The site on this target, a class III-fold pyridoxal phosphate-dependent aminotransferase from an Actinomycetes bacterium, poses a mixed chemical problem. A loop offers backbone groups that need hydrogen-bond partners, amid greasy side chains that need cover and charged ones that prefer water or a counter-charge.

Target: MANLKLMDANDTVGNAAHLGDVLGQRLAPLESHQGVVEVRRLGTMTGIEVSPVDGLERTGFEICQIMKNNGVLTRPLGDVVVLMPPLAMNDTDLNTVVDVCISAIDQVTG

Starting 67-residue minibinder: SSKRKIIVGIGLEEPKSEKAKKKYDELKKKIKEKFGIDMELFIPKGEYKSDEEYLKDIDDILDFVDN

Predicted structure:
Amino acid sequence: MANLKLMDANDTVGNAAHLGDVLGQRLAPLESHQGVVEVRRLGTMTGIEVSPVDGLERTGFEICQIMKNNGVLTRPLGDVVVLMPPLAMNDTDLNTVVDVCISAIDQVTG
Amino acid sequence: SSKRKIIVGIGLEEPKSEKAKKKYDELKKKIKEKFGIDMELFIPKGEYKSDEEYLKDIDDILDFVDN
């Protein structure tokens, strides 16, 4: 069993809304980031499309590999970095995910 | 160990070979067992050029999960 904090159904719905709010707030600067084409979000479900980088065949994949090396596993869809946190994720883990994601985008596109 | 691992996306396209399917099923079982997450198929358009590339990526994910 995953080592998740136990939450009742009402707290999980509220937590999902909270996670969406944090993602919206923390990822908003990426919308004007030179290496980012678009940030798409529906609740907690997030896609960050990045511009291809010269010399990289799979720019989204390279970003995801850096994230994995920093303990955060996700998969690309082409050059879209996908974030679909579990609805019960705590703030500490969500902030780690966002920090690692932004740093990886900066490393690859900067 | 103090290693923290967070999974926020694990969609993979459908495996094309029997070898890839076996690895996919192994990964799905481990992800469920260790993280309580049901791994889902995404069917992205042409993400992998070869079965070798697919198998390499799934082995990298297995290494992440195991270590």

All structures and binding outcomes here are computed, and none has been checked by experiment. Each step mutates the reference, the best binder so far.

## Step 1: K5Y, I7R, G9Y

In the binder's N-terminal loop, K5 grazes target G71, I7 rests on L73, and G9 pairs with the L73 backbone. Predicted affinity improves, and this variant becomes the reference.

The pose shifts. Y5 covers target K68, G71 and L73, while R7 makes only glancing contact. Y9 hydrogen-bonds to R75 and lies against T74, R75, V82 and M84. The rings plausibly bury more surface, though the three mutations share the credit.

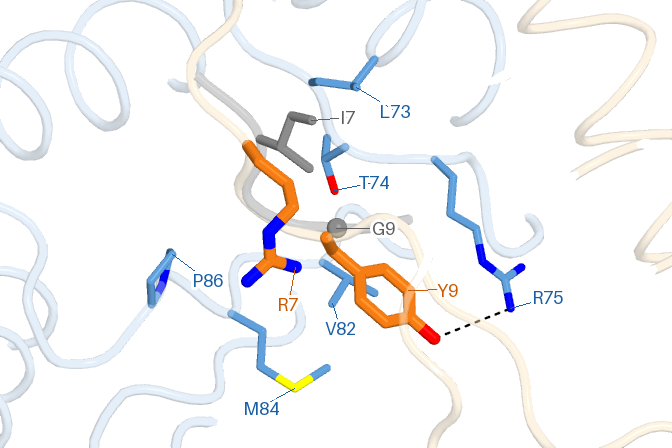
G9Y and I7R near target L73, R75 and M84, with old side chains gray, new ones orange and target residues blue. Each close-up shows one of several predicted models, with close polar atoms joined by dashes; the text follows the consensus of the predictions, so the two can differ.

## Step 2: D63E

Binder D63, in the second helix, forms a salt bridge with target R58 and touches F61. Against the reference, the predicted outcome is a wash, and D63 stays.

E63 keeps both contacts, suggesting that either acid can reach.

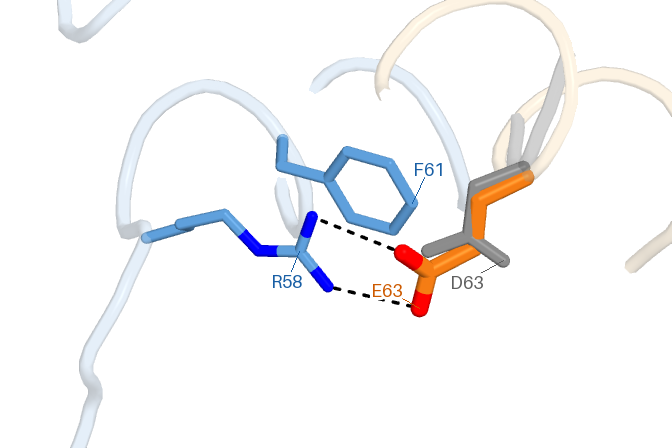
D63E beside target R58 and F61.

## Step 3: F35I, D63S, F64M

F35, in the binder's first helix, leans on target K68 and L73. D63 pairs with R58, and F64 nestles between the target's F61–K68 helix and L73–P76 loop. The variant's engagement likely fades sharply.

No reliable pose emerges. Removing two rings and a charge may leave too little to anchor the helices.

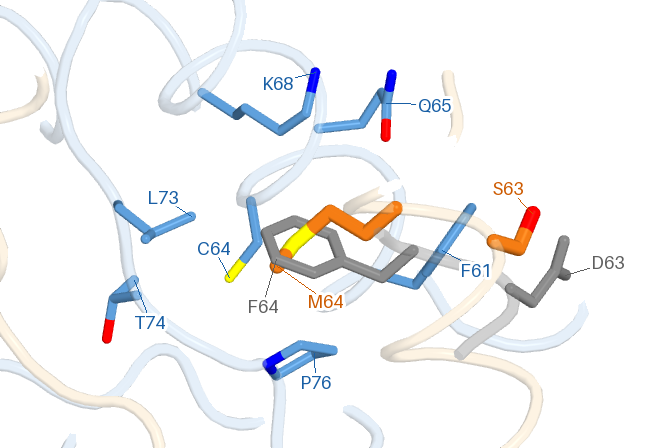
F64M and D63S with target F61, K68 and P76.

## Step 4: I6L, V8S, Y9L

Binder I6, V8 and Y9 pair with the target's backbone, their side chains reaching V97, L83 and V82, respectively, among others. The trio is a large predicted loss for binding.

L6 keeps most contacts, but S8 gives up packing on target T74, L83 and V97, and L9 no longer covers R75. A small polar serine probably suits this greasy spot poorly.

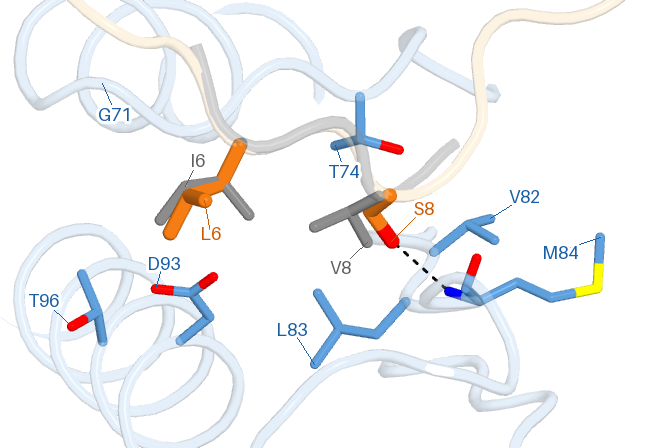
V8S and I6L near target L83, M84 and T96.

## Step 5: K3E, Y5L, D57S

Binder K3 hydrogen-bonds to the target's N69 backbone, Y5 covers K68, G71 and L73, and D57 pairs with R75. Engineered into the reference, these mutations greatly loosen modelled binding.

E3 and S57 make no lasting contact, and L5 misses target K68. The lost salt bridge and smaller cover may both contribute.

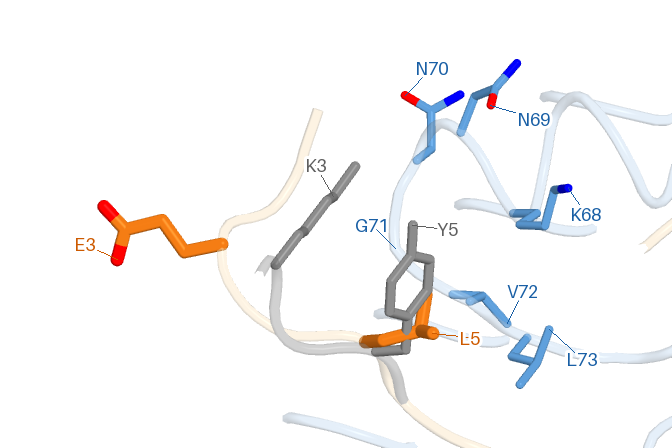
Y5L and K3E near target K68, N69 and L73.

## Step 6: Y5A, I6A, F35I

Binder Y5 and F35 share target K68 and L73, while I6 lies on M89, D93, T96 and V97. Predicted affinity is severely compromised.

The model cannot place this binder confidently, probably because so much nonpolar surface disappears at once.

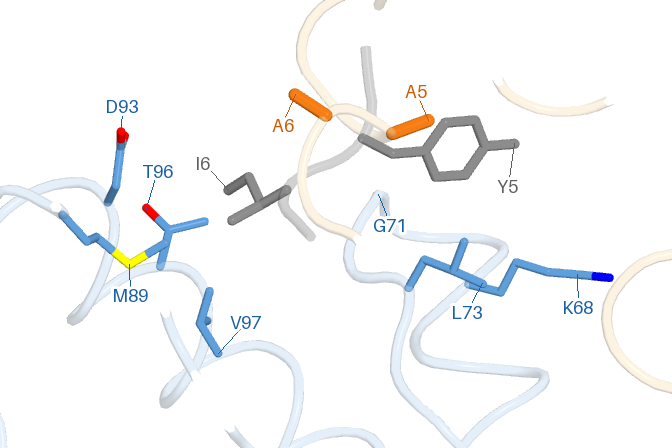
I6A and Y5A with target L73, T96 and V97.

## Step 7: Y5K, Y9G, I37M

Binder Y5 and Y9 cover the target's loop around G71 and R75, and I37 skims L73. The computed outcome is a heavy loss against the reference.

M37 reaches target L73, K5 hydrogen-bonds to the K68 backbone, and G9 keeps its backbone pairing. These apparently cannot replace the rings' packing.

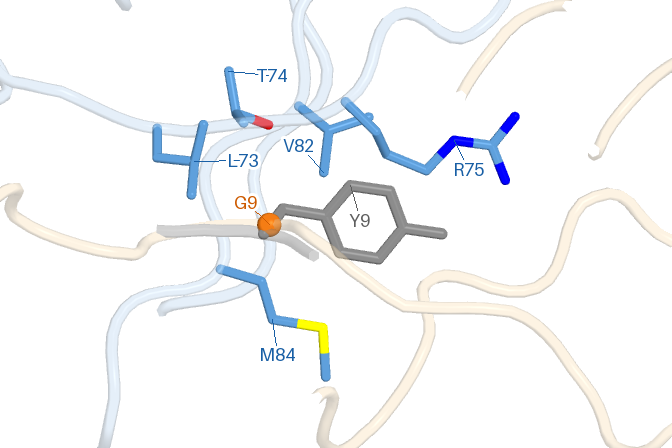
Y9G beside target T74, R75, V82 and M84.

## Step 8: F35Y, D57S, D63K

Binder F35 touches target K68 and L73, while D57 and D63 pair with R75 and R58. Engagement likely weakens greatly.

Y35 adds a hydrogen bond to target K68, but both salt bridges vanish. Trading acids for serine and lysine probably clashes with this arginine-bearing surface.

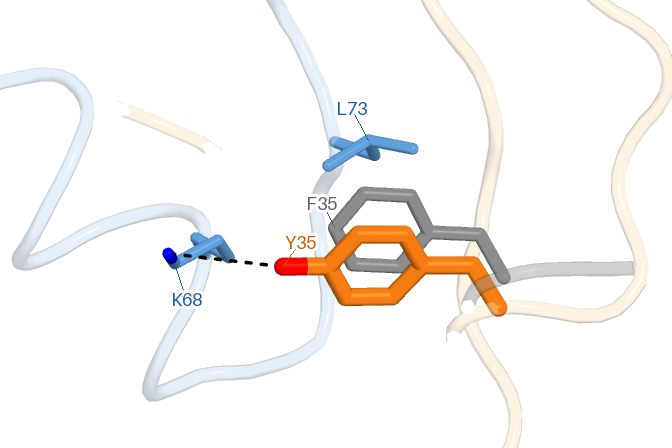
F35Y beside target K68 and L73.

## Step 9: I37V

Binder I37, in a loop, only brushes target L73. I37V is a predicted gain for binding and joins the reference.

V37 is just as peripheral. Elsewhere, binder Y9 reaches target L77 and the binder's C-terminal backbone gains hydrogen bonds to Q65 and K68, though other contacts lapse. The smaller side chain may let its neighbours settle differently.

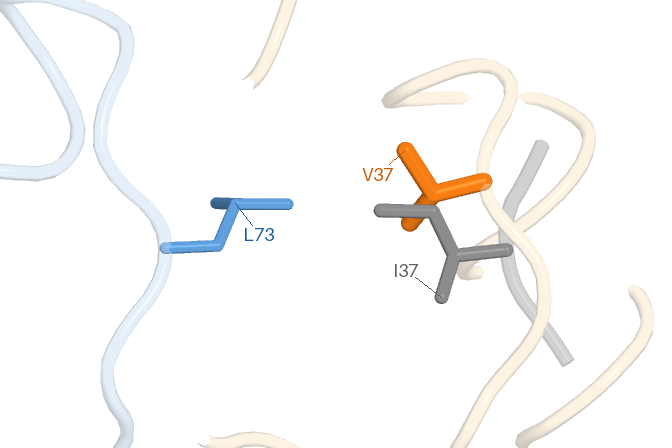
I37V near target L73.

## Step 10: R7I

Binder R7 grazes target L73, P86 and M89. Introduced into the reference, R7I drastically loosens predicted binding.

I7 packs against target L73, while binder V8 loses V72 and Y9 loses T74. Arginine's own sparse contacts do not explain so large an effect.

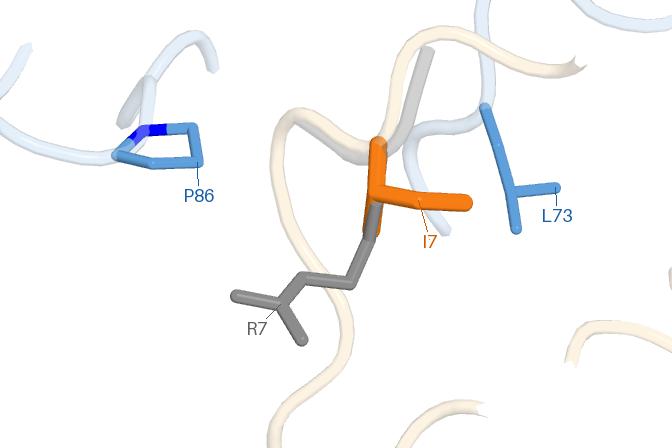
R7I near target L73 and P86.

## Step 11: K3Y, F42A, I61F

Binder K3 bonds to the target's N69 backbone, F42 rests on M84, and I61 touches R75. Predicted affinity is compromised.

Y3 and A42 lose touch with the target, and the new phenylalanine simply retains R75. Uncovering target M84, which also loses its backbone bond to binder V8, may contribute.

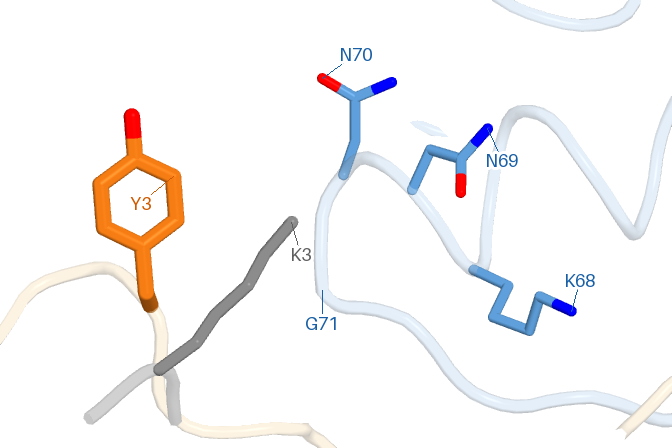
K3Y near target K68, N69 and N70.

## Step 12: R4K, Y9L, F35Y

Binder R4 forms a salt bridge with target D93, Y9 spans T74, R75, L77, V82 and M84, and F35 meets K68 and L73. Relative to the reference, the modelled result is a large loss.

K4 misses target D93, and L9 misses L77 and M84. Y35 again bonds to K68, seemingly too little compensation.

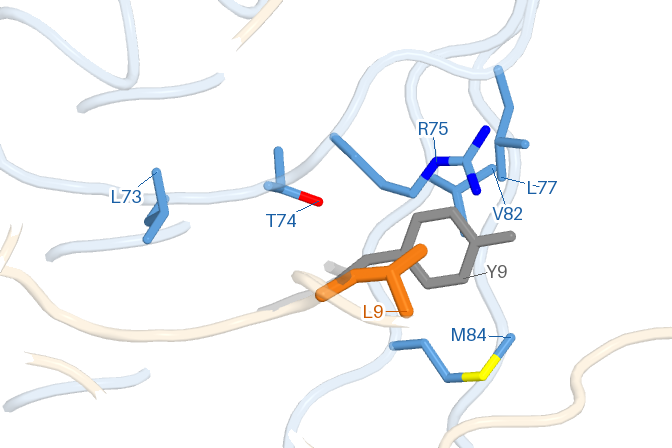
Y9L with target R75, L77, V82 and M84.

## Step 13: F35I

The ring of binder F35 bridges target K68 and L73. This variant's engagement likely fades.

I35 retains only target L73, and binder R4 loses its salt bridge. Isoleucine appears too short to span both residues.

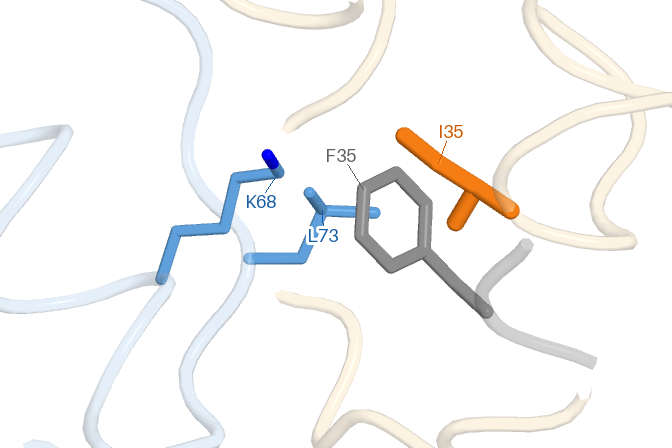
F35I beside target K68 and L73.

## Step 14: S2P, K3S, L62F

Binder S2 and L62 have no lasting target contact, while K3 bonds to the N69 backbone. The combination is a predicted gain and becomes the reference.

P2 settles on target N69, N70 and G71, whereas S3 and F62 stay clear. Proline may stiffen the terminus, but its share is not isolated.

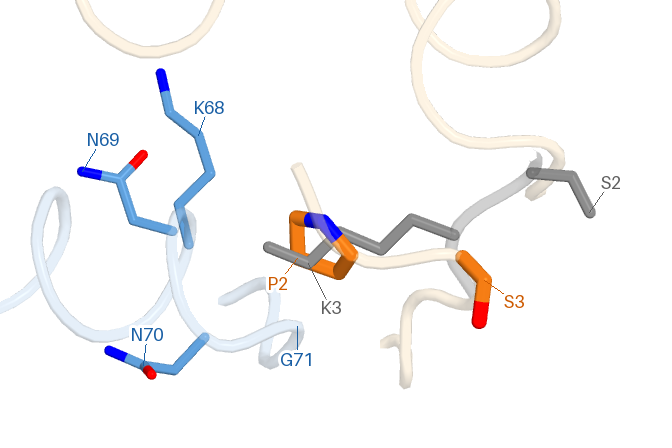
S2P and K3S near target N69, N70 and G71, with the old binder overlaid on the new pose.

## Step 15: V8I, I10R, F64L

Binder V8 fits among target V72, T74, L83 and V97, I10 touches R75, and F64 spans the target's helix and loop. Built into the reference, these mutations greatly loosen computed binding.

I8 touches more, but binder Y9 loses its backbone pairing. R10 swaps target R75 for M84, and L64 releases T74 and R75. Crowding at position 8, charge repulsion or the missing ring could each be responsible.

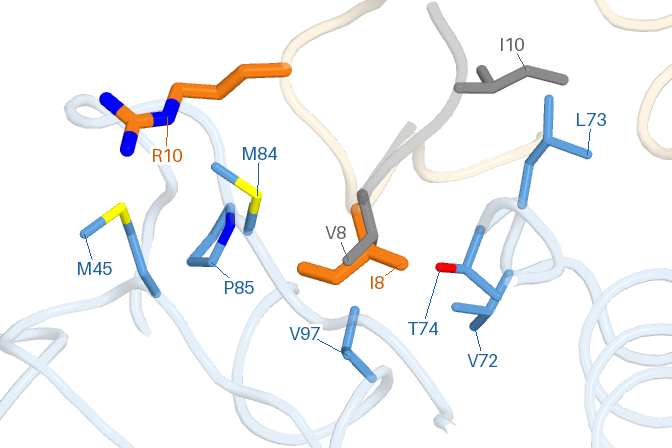
V8I and I10R near target V72, T74, M84 and V97.

## Step 16: P2D, Y5L, F64Y

Binder P2 covers target N69–G71, Y5 covers K68, G71 and L73, and F64 lies between Q65 and P76. Predicted affinity declines.

Y64 adds a hydrogen bond to the target's T74 backbone, but D2 detaches and L5 keeps only G71. Lost N-terminal packing may outweigh the new bond.

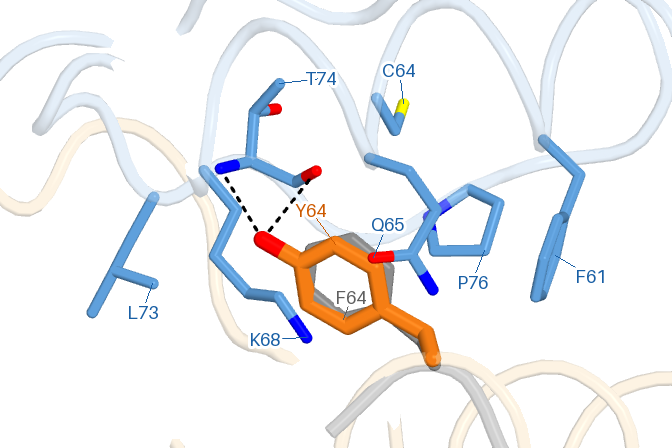
F64Y among target F61, K68, T74 and P76.

## Step 17: P2E, I10L, D60L

Binder P2 sits on target N69–G71, I10 touches R75, and D60 barely reaches R75. The predicted outcome is a wash, so the reference stands.

E2 loses contact, while L10 adds target L73 and L60 meets F61 and P76. These changes may offset each other, or proline may matter little.

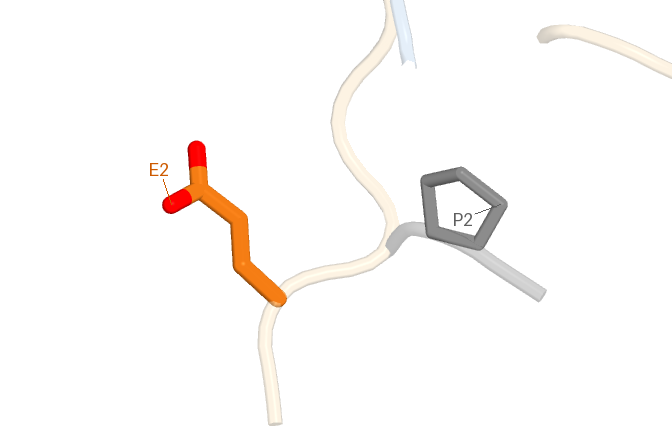
P2E, with the old binder overlaid on the new pose and no target residue close enough to draw.

## What the target wants

The best design comes from step 14, carries S2P, K3S, K5Y, I7R, G9Y, I37V and L62F, and is predicted to bind far better than the start.

Final binder: SPSRYIRVYIGLEEPKSEKAKKKYDELKKKIKEKFGVDMELFIPKGEYKSDEEYLKDIDDIFDFVDN

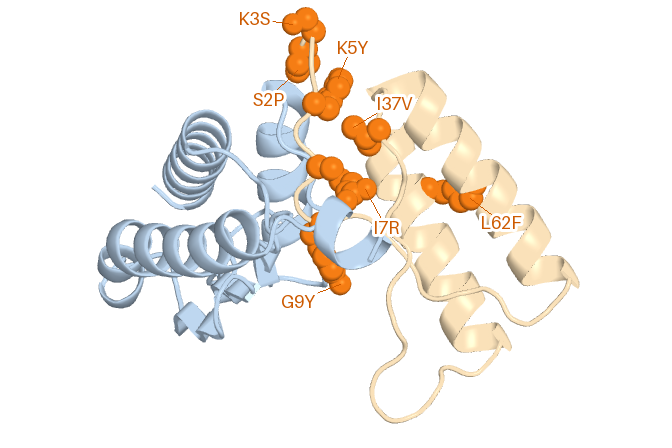
The whole final complex, with the target pale blue, the binder pale orange and side chains differing from the start as orange spheres.

The predictions favor a binder whose residues 6, 8 and 9 pair with the target's backbone at G71, L73, R75 and M84. Nonpolar I6 and compact V8 pack toward target V97, while binder rings Y5, Y9, F35 and F64 cover the surface around K68, L73 and R75. Opposite charges complete the fit: binder R4 with target D93, and acids at 57 and 63 with R75 and R58.

Single mutations support R7, F35 and V37, and allow either acid at 63. The other preferences are inferred from combined changes. The predictions argue against replacing the rings with smaller or aliphatic side chains, putting serine at 8, or removing the acids. They also caution against judging a residue by its contacts alone, since positions 7 and 37 hardly touch the target yet change the computed outcome.